A methionine lies at the heart of this site, among leucine and isoleucine side chains on a largely helical surface edged with glutamates. It belongs to our target, a RelE/ParE family toxin from a type II toxin-antitoxin system of the Chryseobacterium group.

The target's sequence is: MFKIRWMPEAEQEYYSTLEYWIEHNKSTEYSLKIMQEVERFEEILISNPHLGKTTNTELSVLKITMLNQFYIYYKVTQRTINIIAFKSTHEDHHKHGLGI

Our starting binder is a nanobody: DVQLVESGGGLVQAGGSLRLSCAASGFIPNVPGSYWGRQAPGKGREWVSGIFERFGYAAYASSVKGRFTISRDNAKNTLYLQMNNLKPEDTALYYCARSKKYTLRPSFFGYWGQGTQVTVSS

Backbone model:
């Protein structure tokens, strides 16, 4: 069975996103929705690791779009799904070193 | 070491109220999540409510929103769950937890107590 591993940088990006929306909205509701969707996609990826769209063939990076607002970038190695970035769809991706 | 002890459970009629307490003893690490979970007979554990400790805002599962209120007394190191308008489907073993992760999955909680039984009769 595949397992999920969050790279430290990706986990920090994810947690910072949750905290940003809590503070911005003065409410946990949207961040709770983000958490629910992330955990749903983790389950889907365990069952279907190559579901994401290839976004960098040289680096074997896959991407899932979530809530029409976020990208989950990941790589698959043996029995592990490695989450390497969690980004807003509005960020400038040229500066993040993903080669996309 | 952290020890978490829940209390305040019992038998109550539908529509009634209970207030659960979770007393912490020992060193309580500065972790981002303070949660209540529950386990109904023959079912898996379920996330019920939590406080995002950095900001102090509360979150609730949709099944309990509007009926349950989580709160904390920092002076007593105690987490509370006020449960109003209780329903038979709220019957479960309730336990509190502290977590290093922002998660809705009880299997990723770090520290948890043995729980207190809540039984809601019709």
């Amino acid at each position: 069975m595949f397992k999920i591993r969050w790279m430290p940088e990706a986990e920090q990006e994810y947690y910072s996103t949750l905290e940003y929306w809590i503070e911005h909205n003065k409410s946990t509701e949207y961040s709770l929705k983000i958490m629910q969707e992330v955990e749903r996609f983790e389950e889907i990826l365990i069952s279907n690791p190559h579901l994401g769209k290839t976004t960098n063939t040289e680096l074997s990076v896959l991407k899932i779009t979530m809530l029409n607002q976020f990208y989950i970038y990941y790589k698959v190695t043996q029995r592990t799904i490695n989450i390497i970035a969690f980004k807003s769809t509005h960020e400038d991706h040229h500066k993040h070193g993903l080669g996309i | 070491d952290v020890q978490l002890v829940e209390s305040g459970g019992g038998l109550v009629q539908a529509g009634g109220s209970l207030r659960l307490s979770c007393a912490a003893s020992g060193f309580i690490p500065n972790v981002p999540g303070s949660y209540w979970g529950r386990q109904a007979p023959g079912k898996g554990r379920e996330w019920v409510s939590g406080i995002f400790e950095r900001f102090g805002y509360a979150a609730y599962a949709s099944s309990v929103k509007g009926r349950f209120t989580i709160s904390r007394d920092n002076a007593k190191n105690t987490l509370y769950l006020q449960m109003n308008n209780l329903k038979p489907e709220d019957t479960a073993l309730y336990y509190c937890a502290r977590s290093k992760k922002y998660t809705l999955r009880p299997s990723f909680f770090g520290y948890w107590g043995q729980g207190t039984q809540v039984t809601v009769s019709s």

Residues are numbered sequentially along each chain, not by an antibody scheme. The nanobody grips mainly with two loops. CDR2 lies over the target's Ile22 and Thr28, while CDR3 stretches from the target's Glu11 across Met35 to Glu42. All the structures and binding effects here are computed, and only experiments could confirm them. The starting design is the current lead until another outranks it.

The binder's Phe52, in CDR2, rests against the target's Ile22, Thr28 and Met35. Does Phe52→Tyr reduce affinity? Yes, predicted affinity falls sharply. The design has no reliable bound position, so we cannot read its contacts. Tyrosine adds only a hydroxyl, which may be costly to bury in such greasy surroundings.

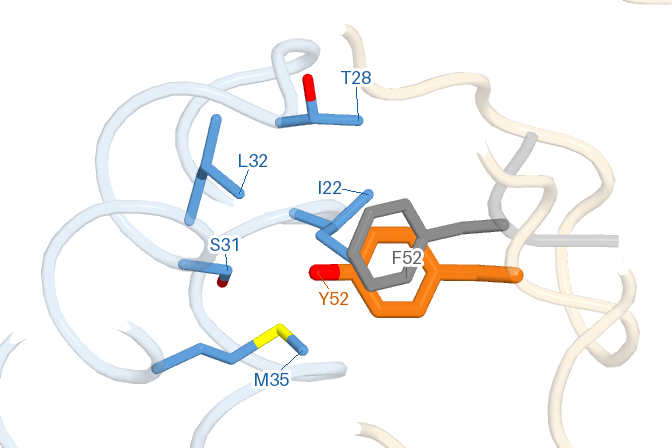
Phe52→Tyr, with the old side chain in gray, the new one in orange, and target residues including Ile22, Thr28 and Met35 in blue. Only one of the repeated predictions is pictured each time, with dashes for its possible hydrogen bonds; the text follows the consensus of the predictions, so the two can differ.

Further along CDR2, Tyr57 lies against the target's Ile22 and Lys26. What's the likely effect of Tyr57→Glu? A loss in predicted binding. The glutamate touches the target's Ile22 and Thr28 but leaves Lys26, and the binder's Phe55 parts from the target's Glu23. Both the lost packing and a negative charge facing an acidic surface could contribute.

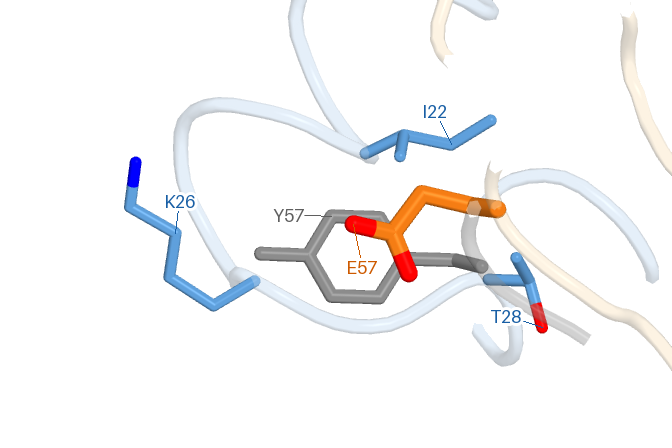
Tyr57→Glu beside the target's Ile22, Lys26 and Thr28.

The small Ala59 of CDR2 touches the target's Thr28. What is your best estimate: does Ala59→Gln strengthen, weaken or preserve binding? It weakens it greatly, by this prediction. No dependable arrangement of the complex emerges, perhaps because the loop runs too close to the target to admit a long side chain.

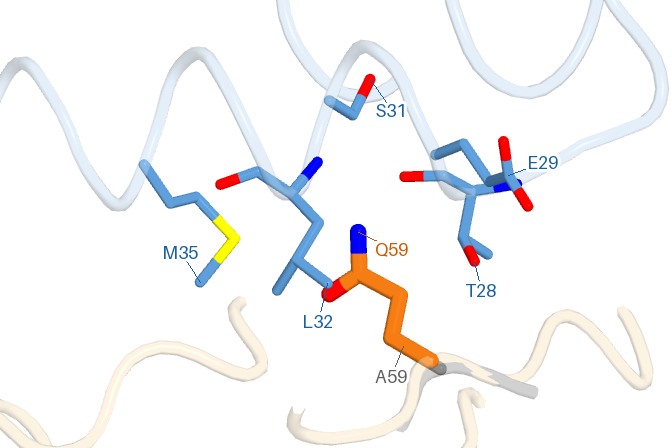
Ala59→Gln laid onto the earlier design's pose, near the target's Thr28, Glu29, Ser31, Leu32 and Met35.

In CDR3, Leu104 nestles among the target's Leu32, Met35 and Gln36, and its backbone hydrogen-bonds to Glu39. With Leu104→Gln, does the binder become less sticky? Yes, it is predicted to be far less sticky. Its placement becomes uncertain, but since glutamine is close to leucine in size, a polar amide on a hydrophobic patch is the likely trouble.

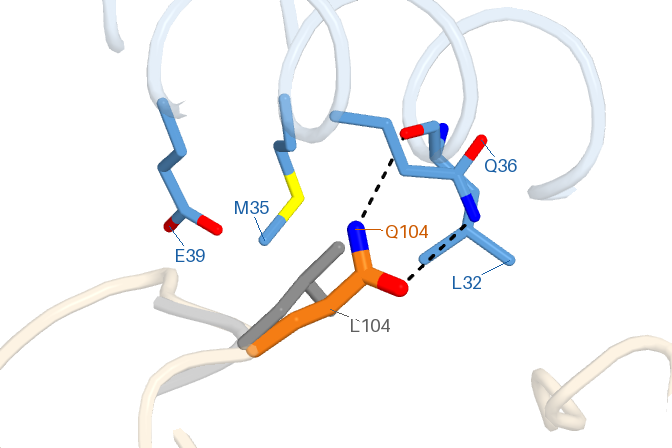
Leu104→Gln with the target's Leu32, Met35, Gln36 and Glu39.

Back in CDR2, Phe55 spreads over the target's Glu19, Ile22 and Glu23. Does the Phe55→Glu design lose affinity? Yes, much of its computed affinity is lost, and the starting design remains the current lead. The model cannot place the variant with confidence. A ring can lie on the carbon stems of glutamates, whereas another carboxylate probably repels their tips.

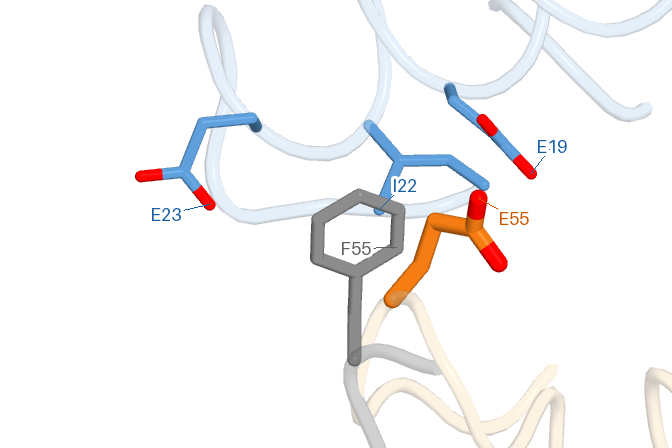
Phe55→Glu laid onto the earlier design's pose, beside the target's Glu19, Ile22 and Glu23.

Phe108, in CDR3, makes no lasting contact with the target. Does Phe108→Lys weaken or strengthen binding? It strengthens predicted binding, and this design becomes the current lead. Lys108 forms a salt bridge with the target's Glu42. The binder's Arg105 trades its salt bridge with the target's Glu39 for one with Glu43 and hydrogen-bonds to the Glu39 backbone, while the binder's Arg54 loses its packing against Glu19. Extra positive charge seems to suit this acidic edge.

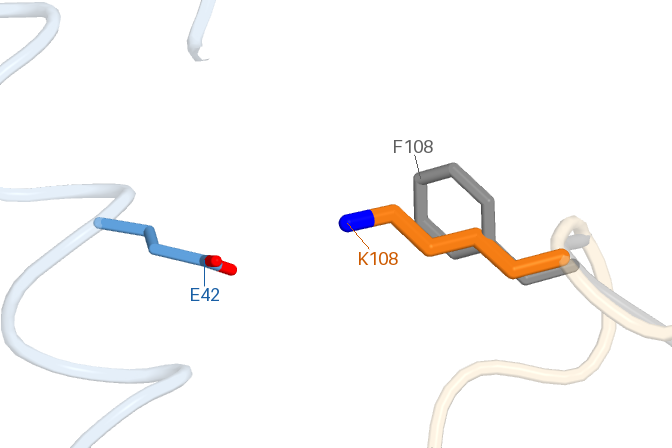
Phe108→Lys with the target's Glu42.

In this new lead, the binder's Leu104 still covers the target's Leu32, Met35 and Gln36. Does Leu104→Thr reduce affinity? Yes, modelled affinity decreases. Threonine keeps the backbone hydrogen bond to the target's Glu39 and adds one from its side chain, but the leucine's packing is gone. The binder's Phe55 also leaves the target's Ile22, and Arg105 loses its bond to the Glu39 backbone. The new hydrogen bond apparently cannot repay the lost hydrophobic contact.

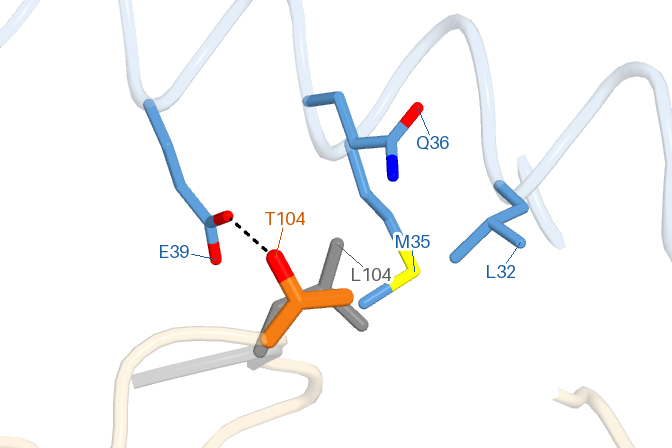
Leu104→Thr with the target's Leu32, Met35, Gln36 and Glu39.

Return to the binder's Phe52, seated on the target's Ile22, Thr28 and Met35. What's the likely effect of Phe52→Trp? A loss in binding is expected, so phenylalanine stays. The larger ring keeps Ile22 and Met35 and reaches the target's Leu18 and Ser31, but gives up Thr28. Reaching further need not mean fitting better, and the indole may be too bulky here.

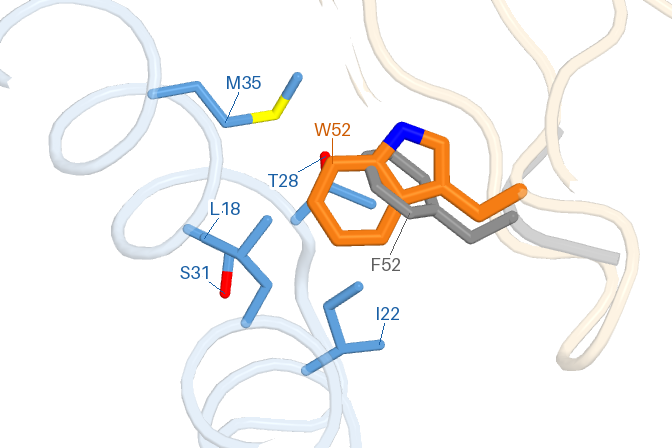
Phe52→Trp among the target's Leu18, Ile22, Thr28, Ser31 and Met35.

The binder's Tyr57 still leans on the target's Ile22 and Lys26. Would you estimate that Tyr57→Lys strengthens, weakens or preserves binding? It strengthens it, by this prediction, and Lys57 joins Lys108 in the current lead. The new lysine keeps only the Lys26 contact, presumably through its carbon chain. Elsewhere, the binder's Arg54 and Leu104 gain packing against the target's Glu19 and Glu39 respectively, while Ala59 eases off Thr28 and Lys108 loses its salt bridge. Two lysines seem unlikely neighbors, but the site's overall acidity may outweigh their repulsion.

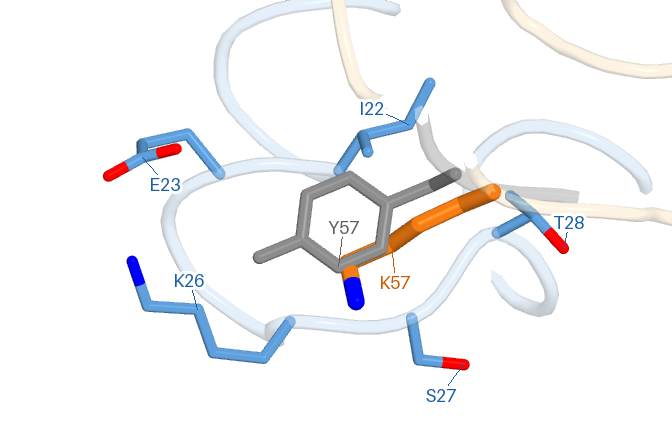
Tyr57→Lys near the target's Ile22, Glu23, Lys26, Ser27 and Thr28.

Now take that Lys57, lying along the target's Lys26. With Lys57→Asn, does the binder become less sticky? Yes, far less so in the prediction. Asparagine sits on the target's Ile22 and Thr28 instead. Lys108 regains its salt bridge, but the binder's Phe52, Phe55 and Leu104 lose packing against the target's Thr28, Glu23 and Glu39 respectively. Like glutamate before it, asparagine misses Lys26 and offers no positive charge, suggesting that reach and charge both matter.

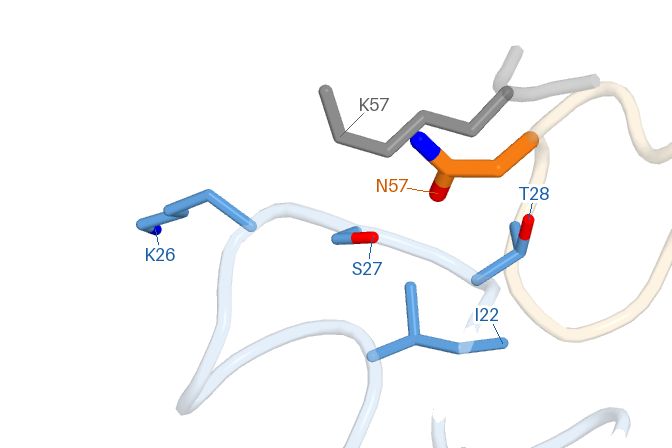
Lys57→Asn near the target's Ile22, Lys26, Ser27 and Thr28.

In the current lead, Ala59 only grazes the target's Thr28 and Leu32. Does the Ala59→Val design lose affinity? Yes, the computed loss is large. Valine makes contact with Thr28 and the Lys108 salt bridge returns, but the binder's Arg54, Lys57 and Leu104 lose packing against the target's Glu19, Lys26 and Glu39 respectively. The branched side chain may act as a wedge, shifting the rest of the interface.

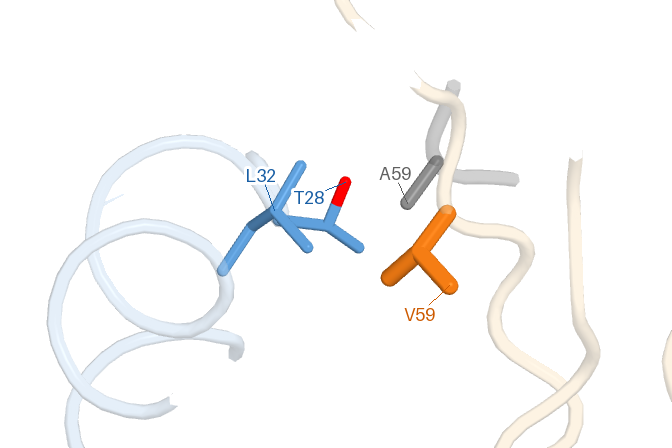
Ala59→Val with the target's Thr28 and Leu32.

Stay with Ala59 and its light touch on the target's Thr28 and Leu32. With both new lysines present, does Ala59→Gln weaken or strengthen binding? It again weakens predicted binding greatly. Glutamine rests on Thr28 and Lys108 pairs with the target's Glu42, but the binder's Phe55, Lys57 and Leu104 lose packing against Glu23, Lys26 and Glu39. Since polar and nonpolar replacements both suffer, size is the likely problem.

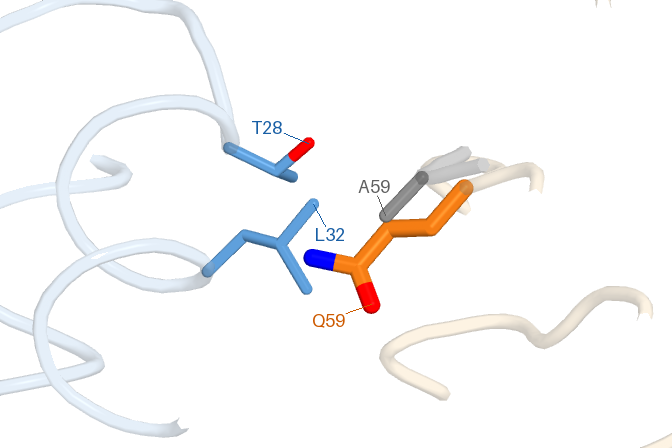
Ala59→Gln with the target's Thr28 and Leu32.

The binder's Phe52 still meets the target's Ile22, Thr28 and Met35. Does Phe52→Trp reduce affinity now that Lys57 is nearby? Yes, and this time predicted affinity drops steeply. Tryptophan again exchanges Thr28 for the target's Leu18 and Ser31, and the binder's Phe55 comes away from Glu23. Taken with the tyrosine result, this suggests a space that fits phenylalanine with little to spare.

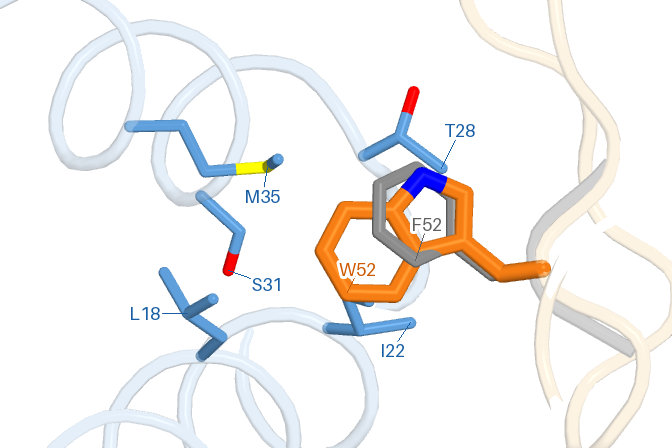
Phe52→Trp with the target's Leu18, Ile22, Thr28, Ser31 and Met35.

Tyr102, in CDR3, lies against the target's Tyr15, Leu18 and Glu19, hydrogen-bonding to Glu19 through its side chain and to Tyr15 through its backbone. What's the likely effect of Tyr102→His? A large loss in predicted binding, with no trustworthy bound structure to inspect. The smaller, more polar histidine probably cannot supply both the ring's packing and the hydroxyl's reach.

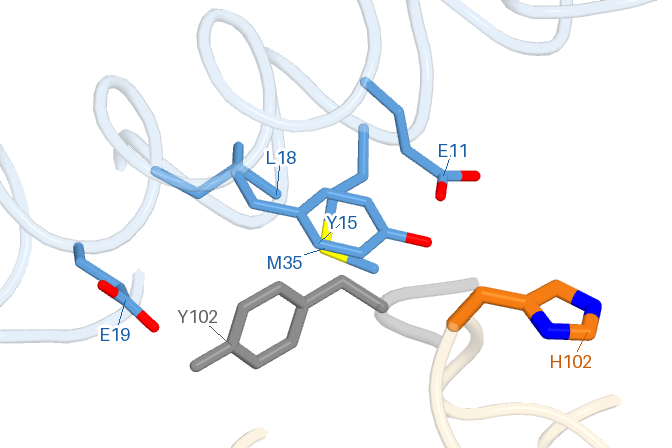
Tyr102→His laid onto the earlier design's pose, near target residues including Tyr15, Leu18 and Glu19.

The binder's Leu104 now touches the target's Leu32, Met35, Gln36 and Glu39. What is your estimate: does Leu104→Tyr strengthen, weaken or preserve binding? It weakens it greatly, by this computation. Tyrosine keeps Leu32 and Gln36 and hydrogen-bonds to the latter, but no longer packs against Met35 or Glu39. The binder's Arg105 and Lys108 gain polar contacts, while Lys57 slides from the target's Lys26 to Ile22 and Phe55 leaves Glu23. As with threonine, added hydrogen bonds seem a poor exchange for a close fit on Met35.

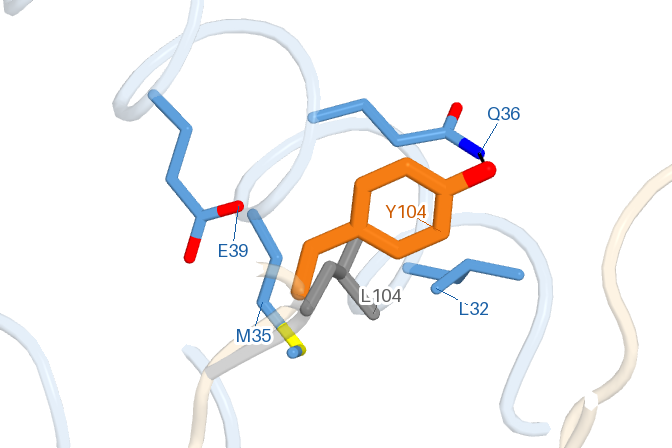
Leu104→Tyr with the target's Leu32, Met35, Gln36 and Glu39.

Over in CDR1, the binder's Pro32 has no consistent contact with the target. With Pro32→Leu, does the binder become less sticky? No, it is predicted to become stickier, and the mutation is kept. The new leucine settles against the target's Tyr15. It probably helps by extending the hydrophobic contact, though removing proline may also free the loop.

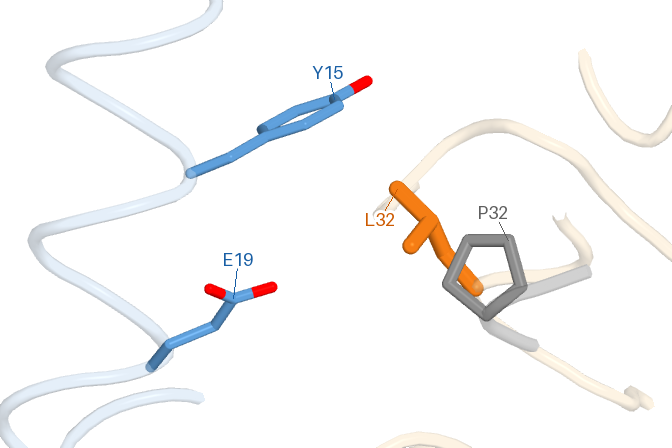
Pro32→Leu near the target's Tyr15 and Glu19.

The best design overall carries Pro32→Leu + Tyr57→Lys + Phe108→Lys. It is predicted to bind far better than the starting nanobody, and its interface is modelled with confidence.

Its sequence is: DVQLVESGGGLVQAGGSLRLSCAASGFIPNVLGSYWGRQAPGKGREWVSGIFERFGKAAYASSVKGRFTISRDNAKNTLYLQMNNLKPEDTALYYCARSKKYTLRPSKFGYWGQGTQVTVSS

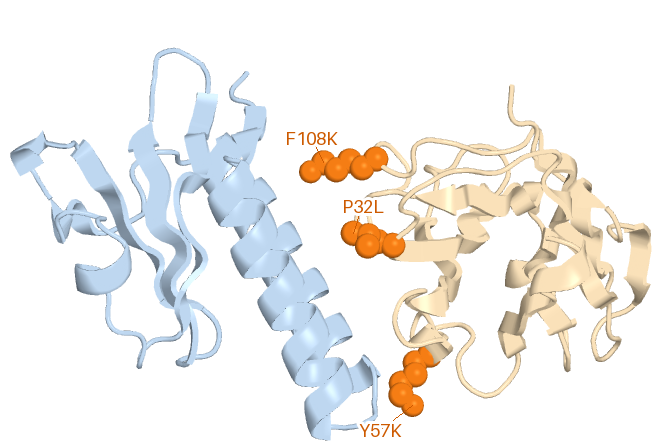
The whole final complex, with the target in pale blue, the binder in pale orange, and side chains that differ from the start as orange spheres.

So what does this target want from a binder? At the center, the predictions favor closely fitted hydrophobic side chains: Phe52 on the target's Ile22, Thr28 and Met35, and Leu104 on its Leu32, Met35 and Gln36. Beside them they favor aromatic rings, with Phe55 across the target's Glu19, Ile22 and Glu23, and Tyr102 both packing and hydrogen-bonding around Tyr15 and Glu19. Binder position 59 does best as a small alanine, and a leucine at binder position 32 adds cover on the target's Tyr15.

Around the rim, the predictions favor positive charge. The binder's Arg54, Lys65, Lys101 and Arg105 all pair with target glutamates, although no mutation tests them. Lysine is preferred at binder position 57, where it reaches the target's Lys26, and at 108, where the final design shows no steady salt bridge and the benefit may be a broader electrostatic one. The changes to avoid, by these predictions, are acidic residues at binder positions 55 and 57, a short side chain at 57, extra bulk at 52 or 59, a smaller polar ring at 102, and any trade of the leucine's fit at 104 for hydrogen bonds.